# Mutating a minibinder against phosphinothricin N-acetyltransferase

The target is phosphinothricin N-acetyltransferase: MPGTAEVQVRPGVEEDLKPLTDLYNHYVRETPITFDTEPFTPEERRPWLLSHPEDGPYRLRVATDAESQEILGYATSSPYRAKPAYATSVETTVYVAPGAGGRGIGSLLYASLFDALAAEDLHRAYAGIAQPNEASARLHARFGFRHVGTYREVGRKFGRYWDVAWYERPL

The starting minibinder, our first reference: SYKEKGEGIYTAFLEILKMDEERQLIYVPPFIKYLKKEIKKYKEILKSGKVSKKDRKEIKELIKMAKKQLKFLKPFKKWLEKNSQ

Structure prediction before any mutation:
């Protein structure tokens, strides 16, 4: 049976701080997928980790290889904006470890994340996807996201300007 | 080491202080909960009496620093919440 037998998805824990920081820093250094431009130390990312407790609307799901326990990716929900009226809206993100592509990791992460969010007092999820990124677009479409609009050249990184396509789905 | 742990906690605190108010609204509350948990944990370690003289000193300094951070952050959190409109 093809599938996810060798991949486990679980909540993020304190011990994940360093490897999750290392994974994020790969994207910081190598891609426009995040607009952070400088890598972080693990302790600089601790506030981010702590903002995703095990319960509530702001979650961190981590995919691991069942045998090696290597982190294969992670997904989060986070506040869309801080003002109180936004409290029922979250932004979701997903990052797959370099070399773990093509294994359905993003789908496993989003399945786990949205299952965890189903009981929360939430109304909408949003995702901003730096362009081009057809794989991310397909993942988001699979999970019920619809394109809202594209912000043209909204960020600059690597001496270039990048578009961000925004997607939304009901929760 | 406990000294390195304390340095990490301080680094995270400084990172939060560098943030704008919107990000601080998000990150300050869970950091307060974290500091309370760490202080409780390290007080229990001291109470056990099973740590070296060096470690005891480092743990006491860590607790003192974390309490100072809490003393600042608790009223700061309330201020942020009132001024988030």
């Amino acid at each position: 049976m093809p599938g996810t037998a060798e991949v486990q998805v679980r909540p993020g824990v304190e011990e994940d701080l360093k490897p999750l920081t290392d994974l994020y820093n790969h994207y910081v250094r190598e891609t426009p997928i995040t607009f952070d431009t400088e890598p972080f130390t693990p302790e600089e990312r601790r506030p981010w980790l702590l903002s995703h407790p095990e319960d509530g609307p702001y979650r961190l799901r981590v995919a691991t290889d069942a045998e090696s326990q290597e982190i294969l990716g992670y997904a989060t929900s986070s506040p869309y904006r801080a003002k109180p009226a936004y409290a029922t809206s979250v932004e979701t993100t997903v990052y797959v470890a370099p070399g773990a592509g093509g294994r359905g990791i993003g789908s496993l992460l989003y399945a786990s994340l949205f299952d965890a969010l189903a009981a929360e007092d939430l109304h909408r999820a949003y995702a901003g996807i730096a362009q081009p990124n057809e794989a991310s677009a397909r993942l988001h479409a699979r999970f019920g996201f619809r394109h809202v609009g594209t912000y043209r050249e909204v960020g600059r990184k690597f001496g270039r300007y990048w578009d961000v396509a925004w997607y939304e789905r009901p929760l | 080491s406990y000294k390195e742990k304390g340095e990490g906690i301080y680094t995270a605190f400084l990172e939060i202080l560098k943030m704008d108010e919107e990000r601080q609204l998000i990150y300050v509350p869970p950091f307060i909960k974290y500091l309370k948990k760490e202080i409780k944990k390290y007080k229990e370690i001291l109470k056990s009496g099973k740590v070296s003289k060096k470690d005891r000193k480092e743990i006491k300094e860590l607790i003192k620093m974390a309490k100072k951070q809490l003393k600042f952050l608790k009223p700061f959190k309330k201020w942020l919440e009132k001024n988030s409109q």

All structures and outcomes here are computed predictions, not measurements.

## 1. Positions 5, 8, 30 and 84

Binder Pro30 rests on target Leu50 and Ser51, while Lys5 sits near the target's like-charged Arg46. What follows from Lys5→Ile, Gly8→Leu, Pro30→Ile and Ser84→Ala?

The modelled interface deteriorates. Ile30 reaches target Ser51, Tyr58 and Pro79, but the binder shifts and its Glu22 leaves target Arg81 and Ala82, a loss that may outweigh the gains.

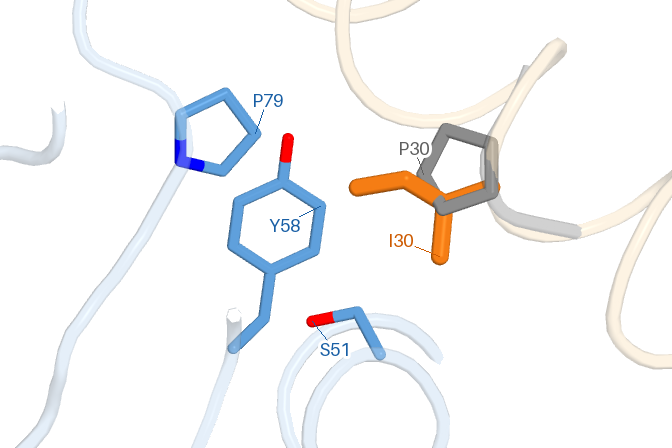
Pro30→Ile beside target Ser51, Tyr58 and Pro79 (blue), with the old binder laid onto the new pose, the old side chain gray and the new orange. Here and below, any dashes link polar atoms that lie close in one sampled model; the text goes by what most predictions agree on, which may be fewer bonds.

## 2. Positions 8, 22 and 84

Binder Glu22 forms a salt bridge with target Arg81 and a hydrogen bond to the neighboring Ala82 backbone. How do Gly8→Asn, Glu22→Asp and Ser84→Trp fare?

The pose shifts and the modelled interface deteriorates. Asn8 hydrogen-bonds to target Arg46 and Trp84 meets target Lys83, but Asp22 has no lasting contact, probably because it is too short.

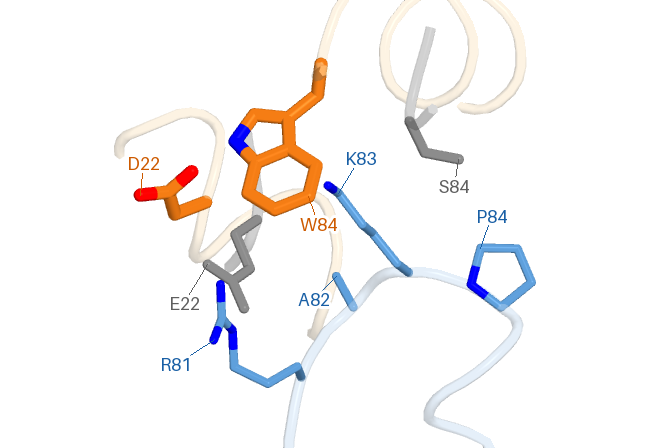
Glu22→Asp and Ser84→Trp with target Arg81, Ala82, Lys83 and Pro84.

## 3. Position 22

What if Glu22→Leu alone replaces the acid facing target Arg81?

Again the modelled interface deteriorates. Leucine still touches target Ala82 but cannot form the salt bridge or hydrogen bond, suggesting that this target loop rewards polar contacts.

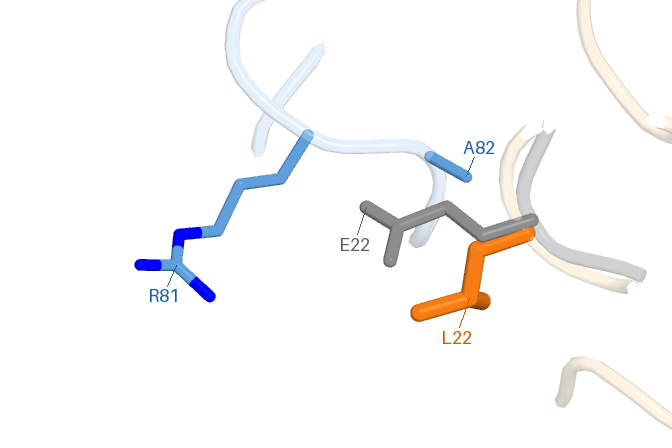
Glu22→Leu with target Arg81 and Ala82.

## 4. Positions 9, 15, 22 and 31

Binder Glu15 lies against target Glu44, and Phe31 against target Leu50. What do Ile9→Glu, Glu15→Leu, Glu22→Pro and Phe31→Ile do together?

The modelled interface deteriorates sharply, leaving no reliable pose. Proline lacks glutamate's charge and might distort the binder's second helix, though any of these mutations could contribute.

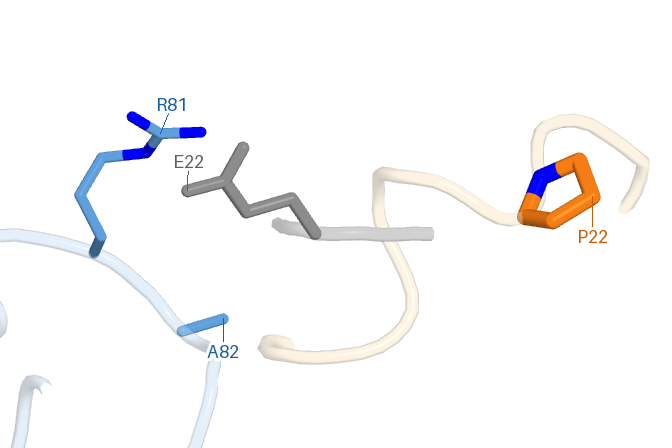
Glu22→Pro, overlaid on the reference pose, with target Arg81 and Ala82.

## 5. Positions 5, 12, 22 and 26

Binder Ala12 touches target Pro47, and Ile26 touches target Pro79. What about Lys5→Arg, Ala12→Arg, Glu22→Asp and Ile26→Met?

The deterioration is large, and the binder cannot be placed with confidence. Arg12 may crowd the target helix while Asp22 falls short, but neither effect is isolated.

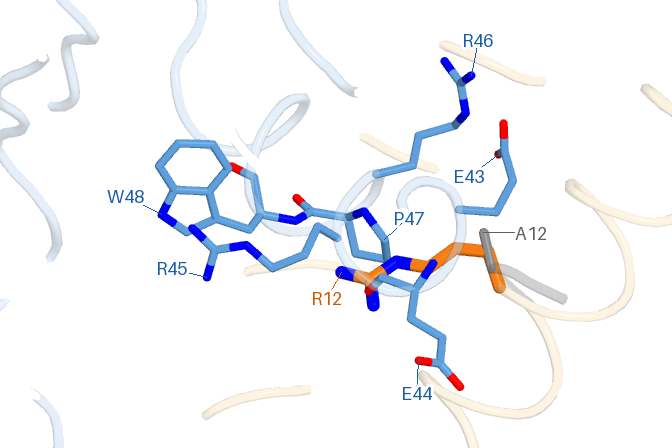
Ala12→Arg, overlaid on the reference pose, with target Glu43 through Trp48.

## 6. Position 34

Tyr34, on the binder's second helix, leans on target Arg46 and Leu50. How does Tyr34→Glu, an acid near that arginine, fare?

The modelled interface deteriorates severely, with no dependable pose. A possible charge pair apparently cannot replace the ring's broad packing surface.

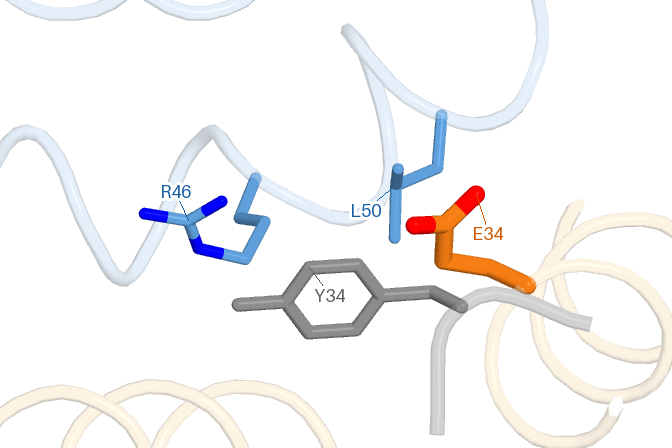
Tyr34→Glu with target Arg46 and Leu50.

## 7. Positions 12, 26 and 52

Binder Ala12 and Ile26 each touch a target proline, while Ser52, in a binder loop, has no steady partner. What comes of Ala12→Ser, Ile26→Trp and Ser52→Thr?

The modelled interface improves, and this variant becomes the reference. Ser12 hydrogen-bonds to the backbone of target Glu43, and Trp26 to that of target Ser51. The indole also spreads over target Ser51, His52, Tyr58, Ser78 and Pro79. Both mutations plausibly help, although binder Leu25 loosens from target Ala82 and Thr52 remains unengaged.

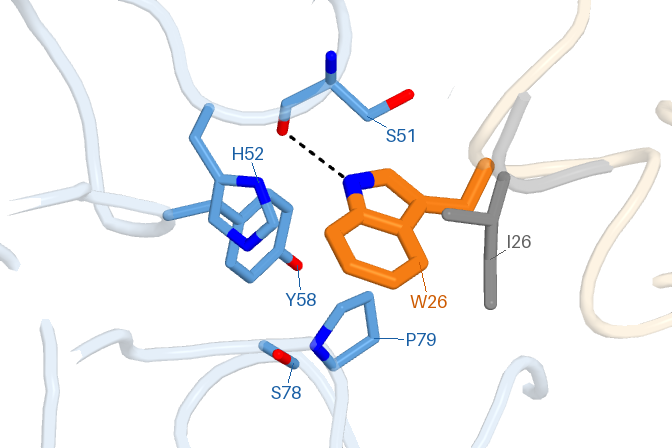
Ile26→Trp with target Ser51, His52, Tyr58, Ser78 and Pro79.

## 8. Positions 8, 26, 34 and 85

With Trp26 on that patch and Tyr34 on target Arg46 and Leu50, what do Gly8→Lys, Trp26→Gln, Tyr34→Leu and Gln85→Leu bring?

The modelled interface deteriorates greatly, and the pose becomes uncertain. Removing two aromatic rings at once is a likely cause.

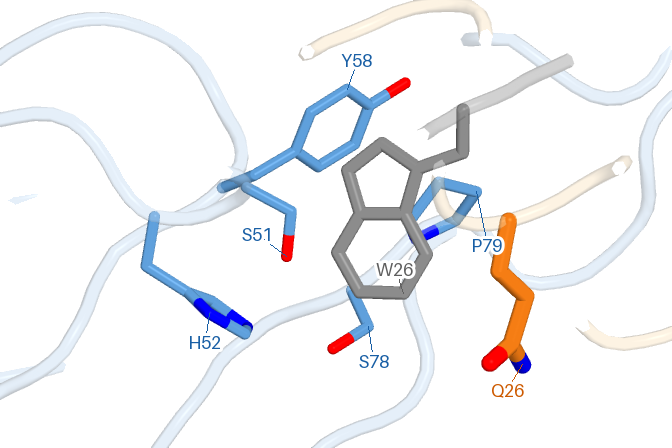
Trp26→Gln with target Ser51, His52, Tyr58, Ser78 and Pro79.

## 9. Position 15

Glu15, on the binder's first helix, lies against target Glu44. What does Glu15→Ala change?

It improves the modelled interface and joins the reference. Alanine keeps the contact, presumably without the repulsion between neighboring acids.

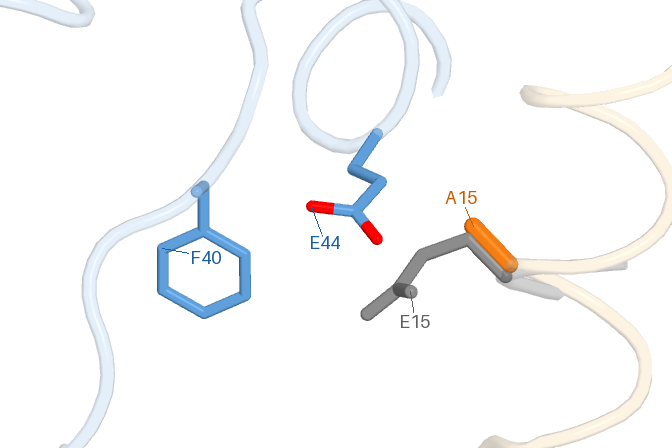
Glu15→Ala with target Phe40 and Glu44.

## 10. Positions 8, 25 and 30

Binder Gly8 grazes target Glu43, Leu25 grazes target Ala82, and Pro30 covers target Leu50 and Ser51. Where do Gly8→Ile, Leu25→Phe and Pro30→Ala lead?

The modelled interface deteriorates sharply. Ile8 gains target Arg46 and Phe25 target Ala82, while Ala30 keeps only target Ser51. Binder Thr11 and Ser12 lose their contacts, perhaps because bulk at position 8 displaces the first helix.

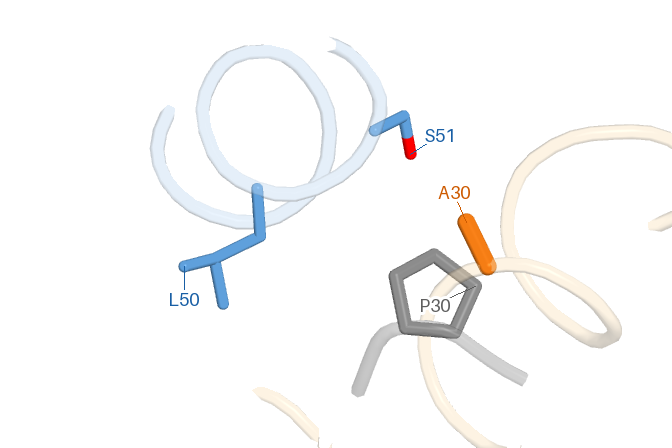
Pro30→Ala with target Leu50 and Ser51.

## 11. Position 34

What happens when Tyr34→Asn puts a neutral amide beside target Arg46 and Leu50?

The modelled interface deteriorates. Asn34 keeps only target Leu50, which binder Phe31 now loses. As with glutamate, the missing ring seems to matter.

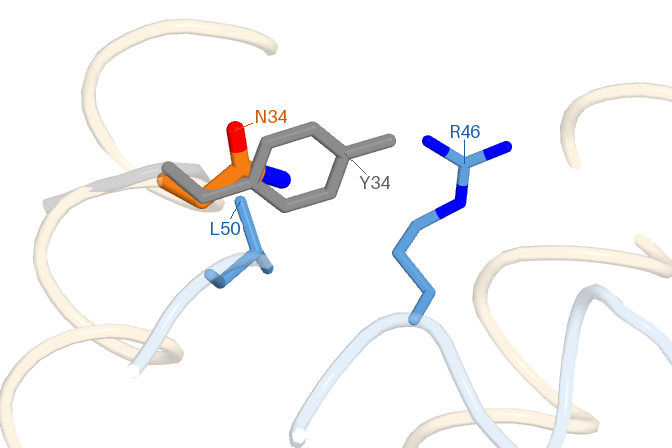
Tyr34→Asn with target Arg46 and Leu50.

## 12. Positions 12, 15, 19 and 27

Binder Ser12 and Ala15 face the target helix, where Tyr27 also meets target Pro47, Trp48 and Ser51. How about Ser12→Pro, Ala15→Arg, Met19→Ile and Tyr27→Trp?

A large deterioration follows, without a trustworthy pose. Proline may disrupt the binder's first helix and the larger residues may crowd the target, but these effects cannot be separated.

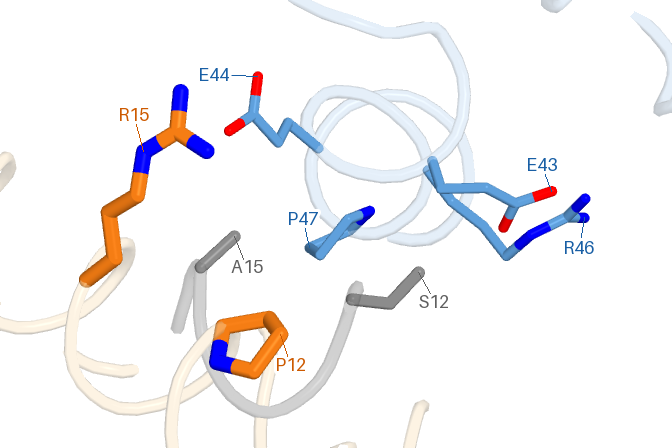
Ala15→Arg and Ser12→Pro, overlaid on the reference pose, with target Glu43, Glu44, Arg46 and Pro47.

## 13. Position 11

Binder Thr11 touches target Glu43. What does Thr11→Arg do?

The modelled interface is essentially unchanged, so the reference stays. Arg11 adds a salt bridge to that glutamate, and Ser12 gains target Arg46. The cost of desolvating and ordering arginine may cancel the benefit.

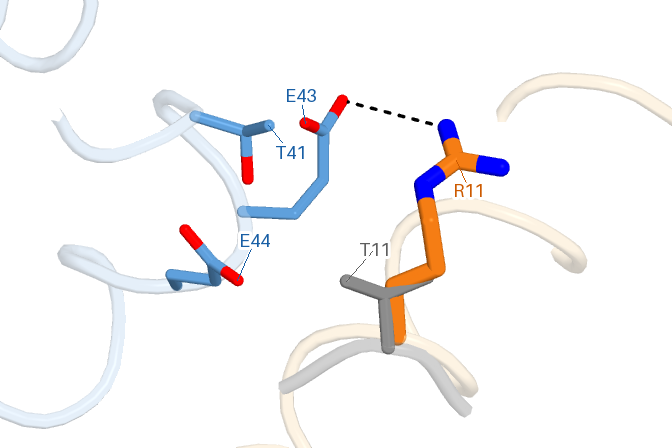
Thr11→Arg with target Thr41, Glu43 and Glu44.

## 14. Positions 11, 22 and 34

Binder Thr11, Glu22 and Tyr34 meet target Glu43, Arg81 and Leu50, respectively. What results from Thr11→Ser, Glu22→Val and Tyr34→Val?

The modelled interface deteriorates severely, and no convincing placement emerges. This fits the earlier costs of removing the acid or the ring alone.

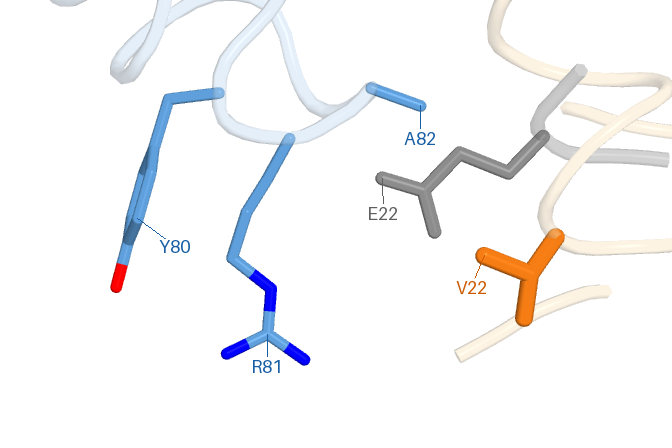
Glu22→Val with target Tyr80, Arg81 and Ala82.

## 15. Positions 8, 12, 26 and 27

Binder Trp26 and Tyr27 both contact target Ser51. How does a variant with Gly8→Arg, Ser12→Asn, Trp26→Ile and Tyr27→Lys compare?

Its modelled interface deteriorates greatly, leaving the pose unresolved. Lost aromatic packing is one plausible explanation.

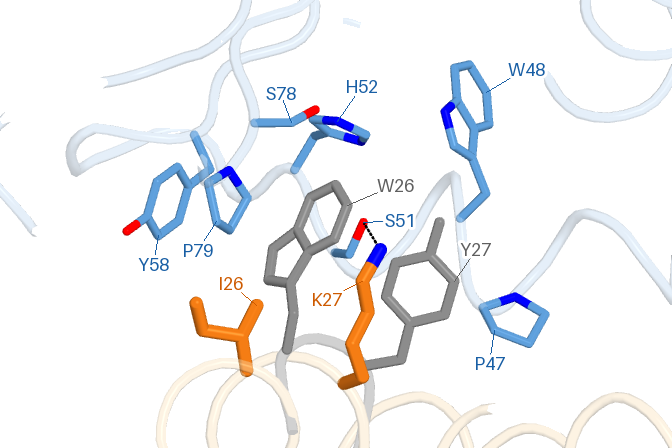
Trp26→Ile and Tyr27→Lys with target residues including Pro47, Trp48, Ser51 and Tyr58.

## 16. Positions 8, 15, 26 and 84

Binder Ala15 adjoins target Glu44, and Trp26 hydrogen-bonds to target Ser51. What should we expect from Gly8→Arg, Ala15→Asp, Trp26→Leu and Ser84→Trp?

The modelled interface deteriorates steeply, with no reliable contacts to inspect. Aspartate probably restores the repulsion, while leucine lacks the indole's breadth and hydrogen-bond donor.

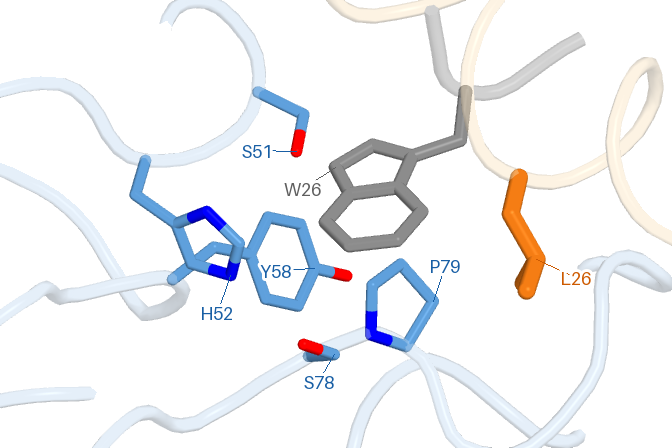
Trp26→Leu with target Ser51, His52, Tyr58, Ser78 and Pro79.

## 17. Positions 11, 23, 30 and 84

Binder Thr11 touches target Glu43, Pro30 covers target Leu50 and Ser51, and Ser84 brushes target Lys83 and Pro84. What do Thr11→Ile, Arg23→Lys, Pro30→Ala and Ser84→Tyr yield?

The modelled interface improves, making this the reference. Ile11 and Ala30 keep their predecessors' partners, position 23 stays unengaged, and Tyr84, on the third helix, reaches target Ala82. Glu22 packs less against target Arg81 but retains the salt bridge. Added nonpolar surface may help, though no mutation is isolated. Pro30→Ala also appears in variant 10, so its company evidently matters.

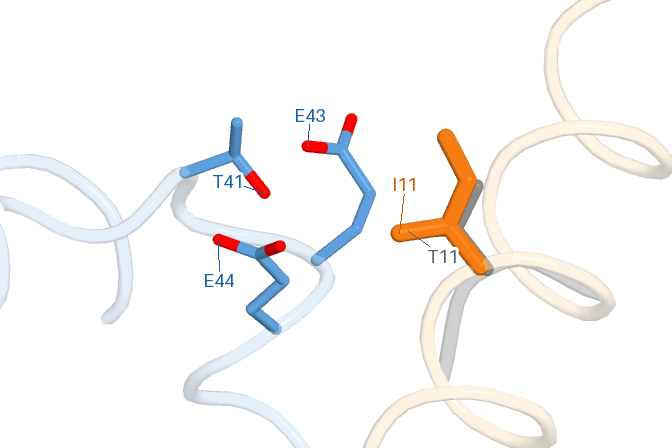
Thr11→Ile with target Thr41, Glu43 and Glu44.

## What does this target want?

The best design is variant 17, which carries the mutations of variants 7 and 9 too: SYKEKGEGIYISFLAILKMDEEKQLWYVPAFIKYLKKEIKKYKEILKSGKVTKKDRKEIKELIKMAKKQLKFLKPFKKWLEKNYQ

Its modelled interface is confidently predicted and greatly improved over the start.

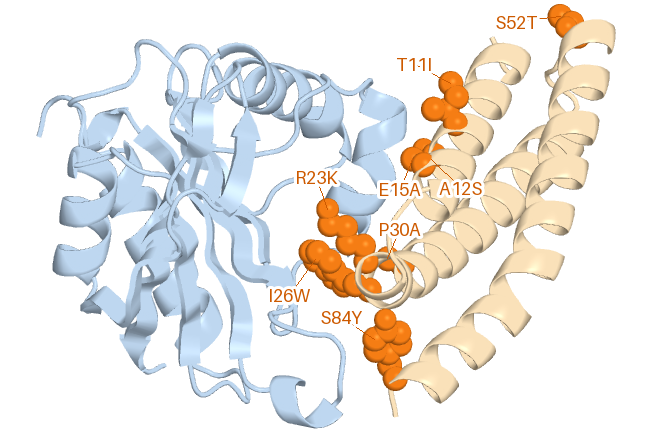
The final complex, with the target pale blue, the binder pale orange and side chains that differ from the start as orange spheres.

On the binder's second helix, the predictions favor Glu22, an acid long enough to reach target Arg81 and Ala82, and broad aromatic rings: Trp26 between target Ser51 and Pro79, and Tyr34 on target Arg46 and Leu50. Binder Tyr27 and Phe31 extend this packing, though neither is tested alone.

On the first helix, they favor small, uncharged Ser12 and Ala15 against target Glu43, Glu44 and Pro47. Binder Ile11, Ala30 and Tyr84 are favored only as part of a group.

They argue against an acid facing target Glu44, replacing binder Glu22, and removing the interface aromatics. Larger residues at binder position 8 and new helical prolines also accompany deterioration, although always alongside other mutations.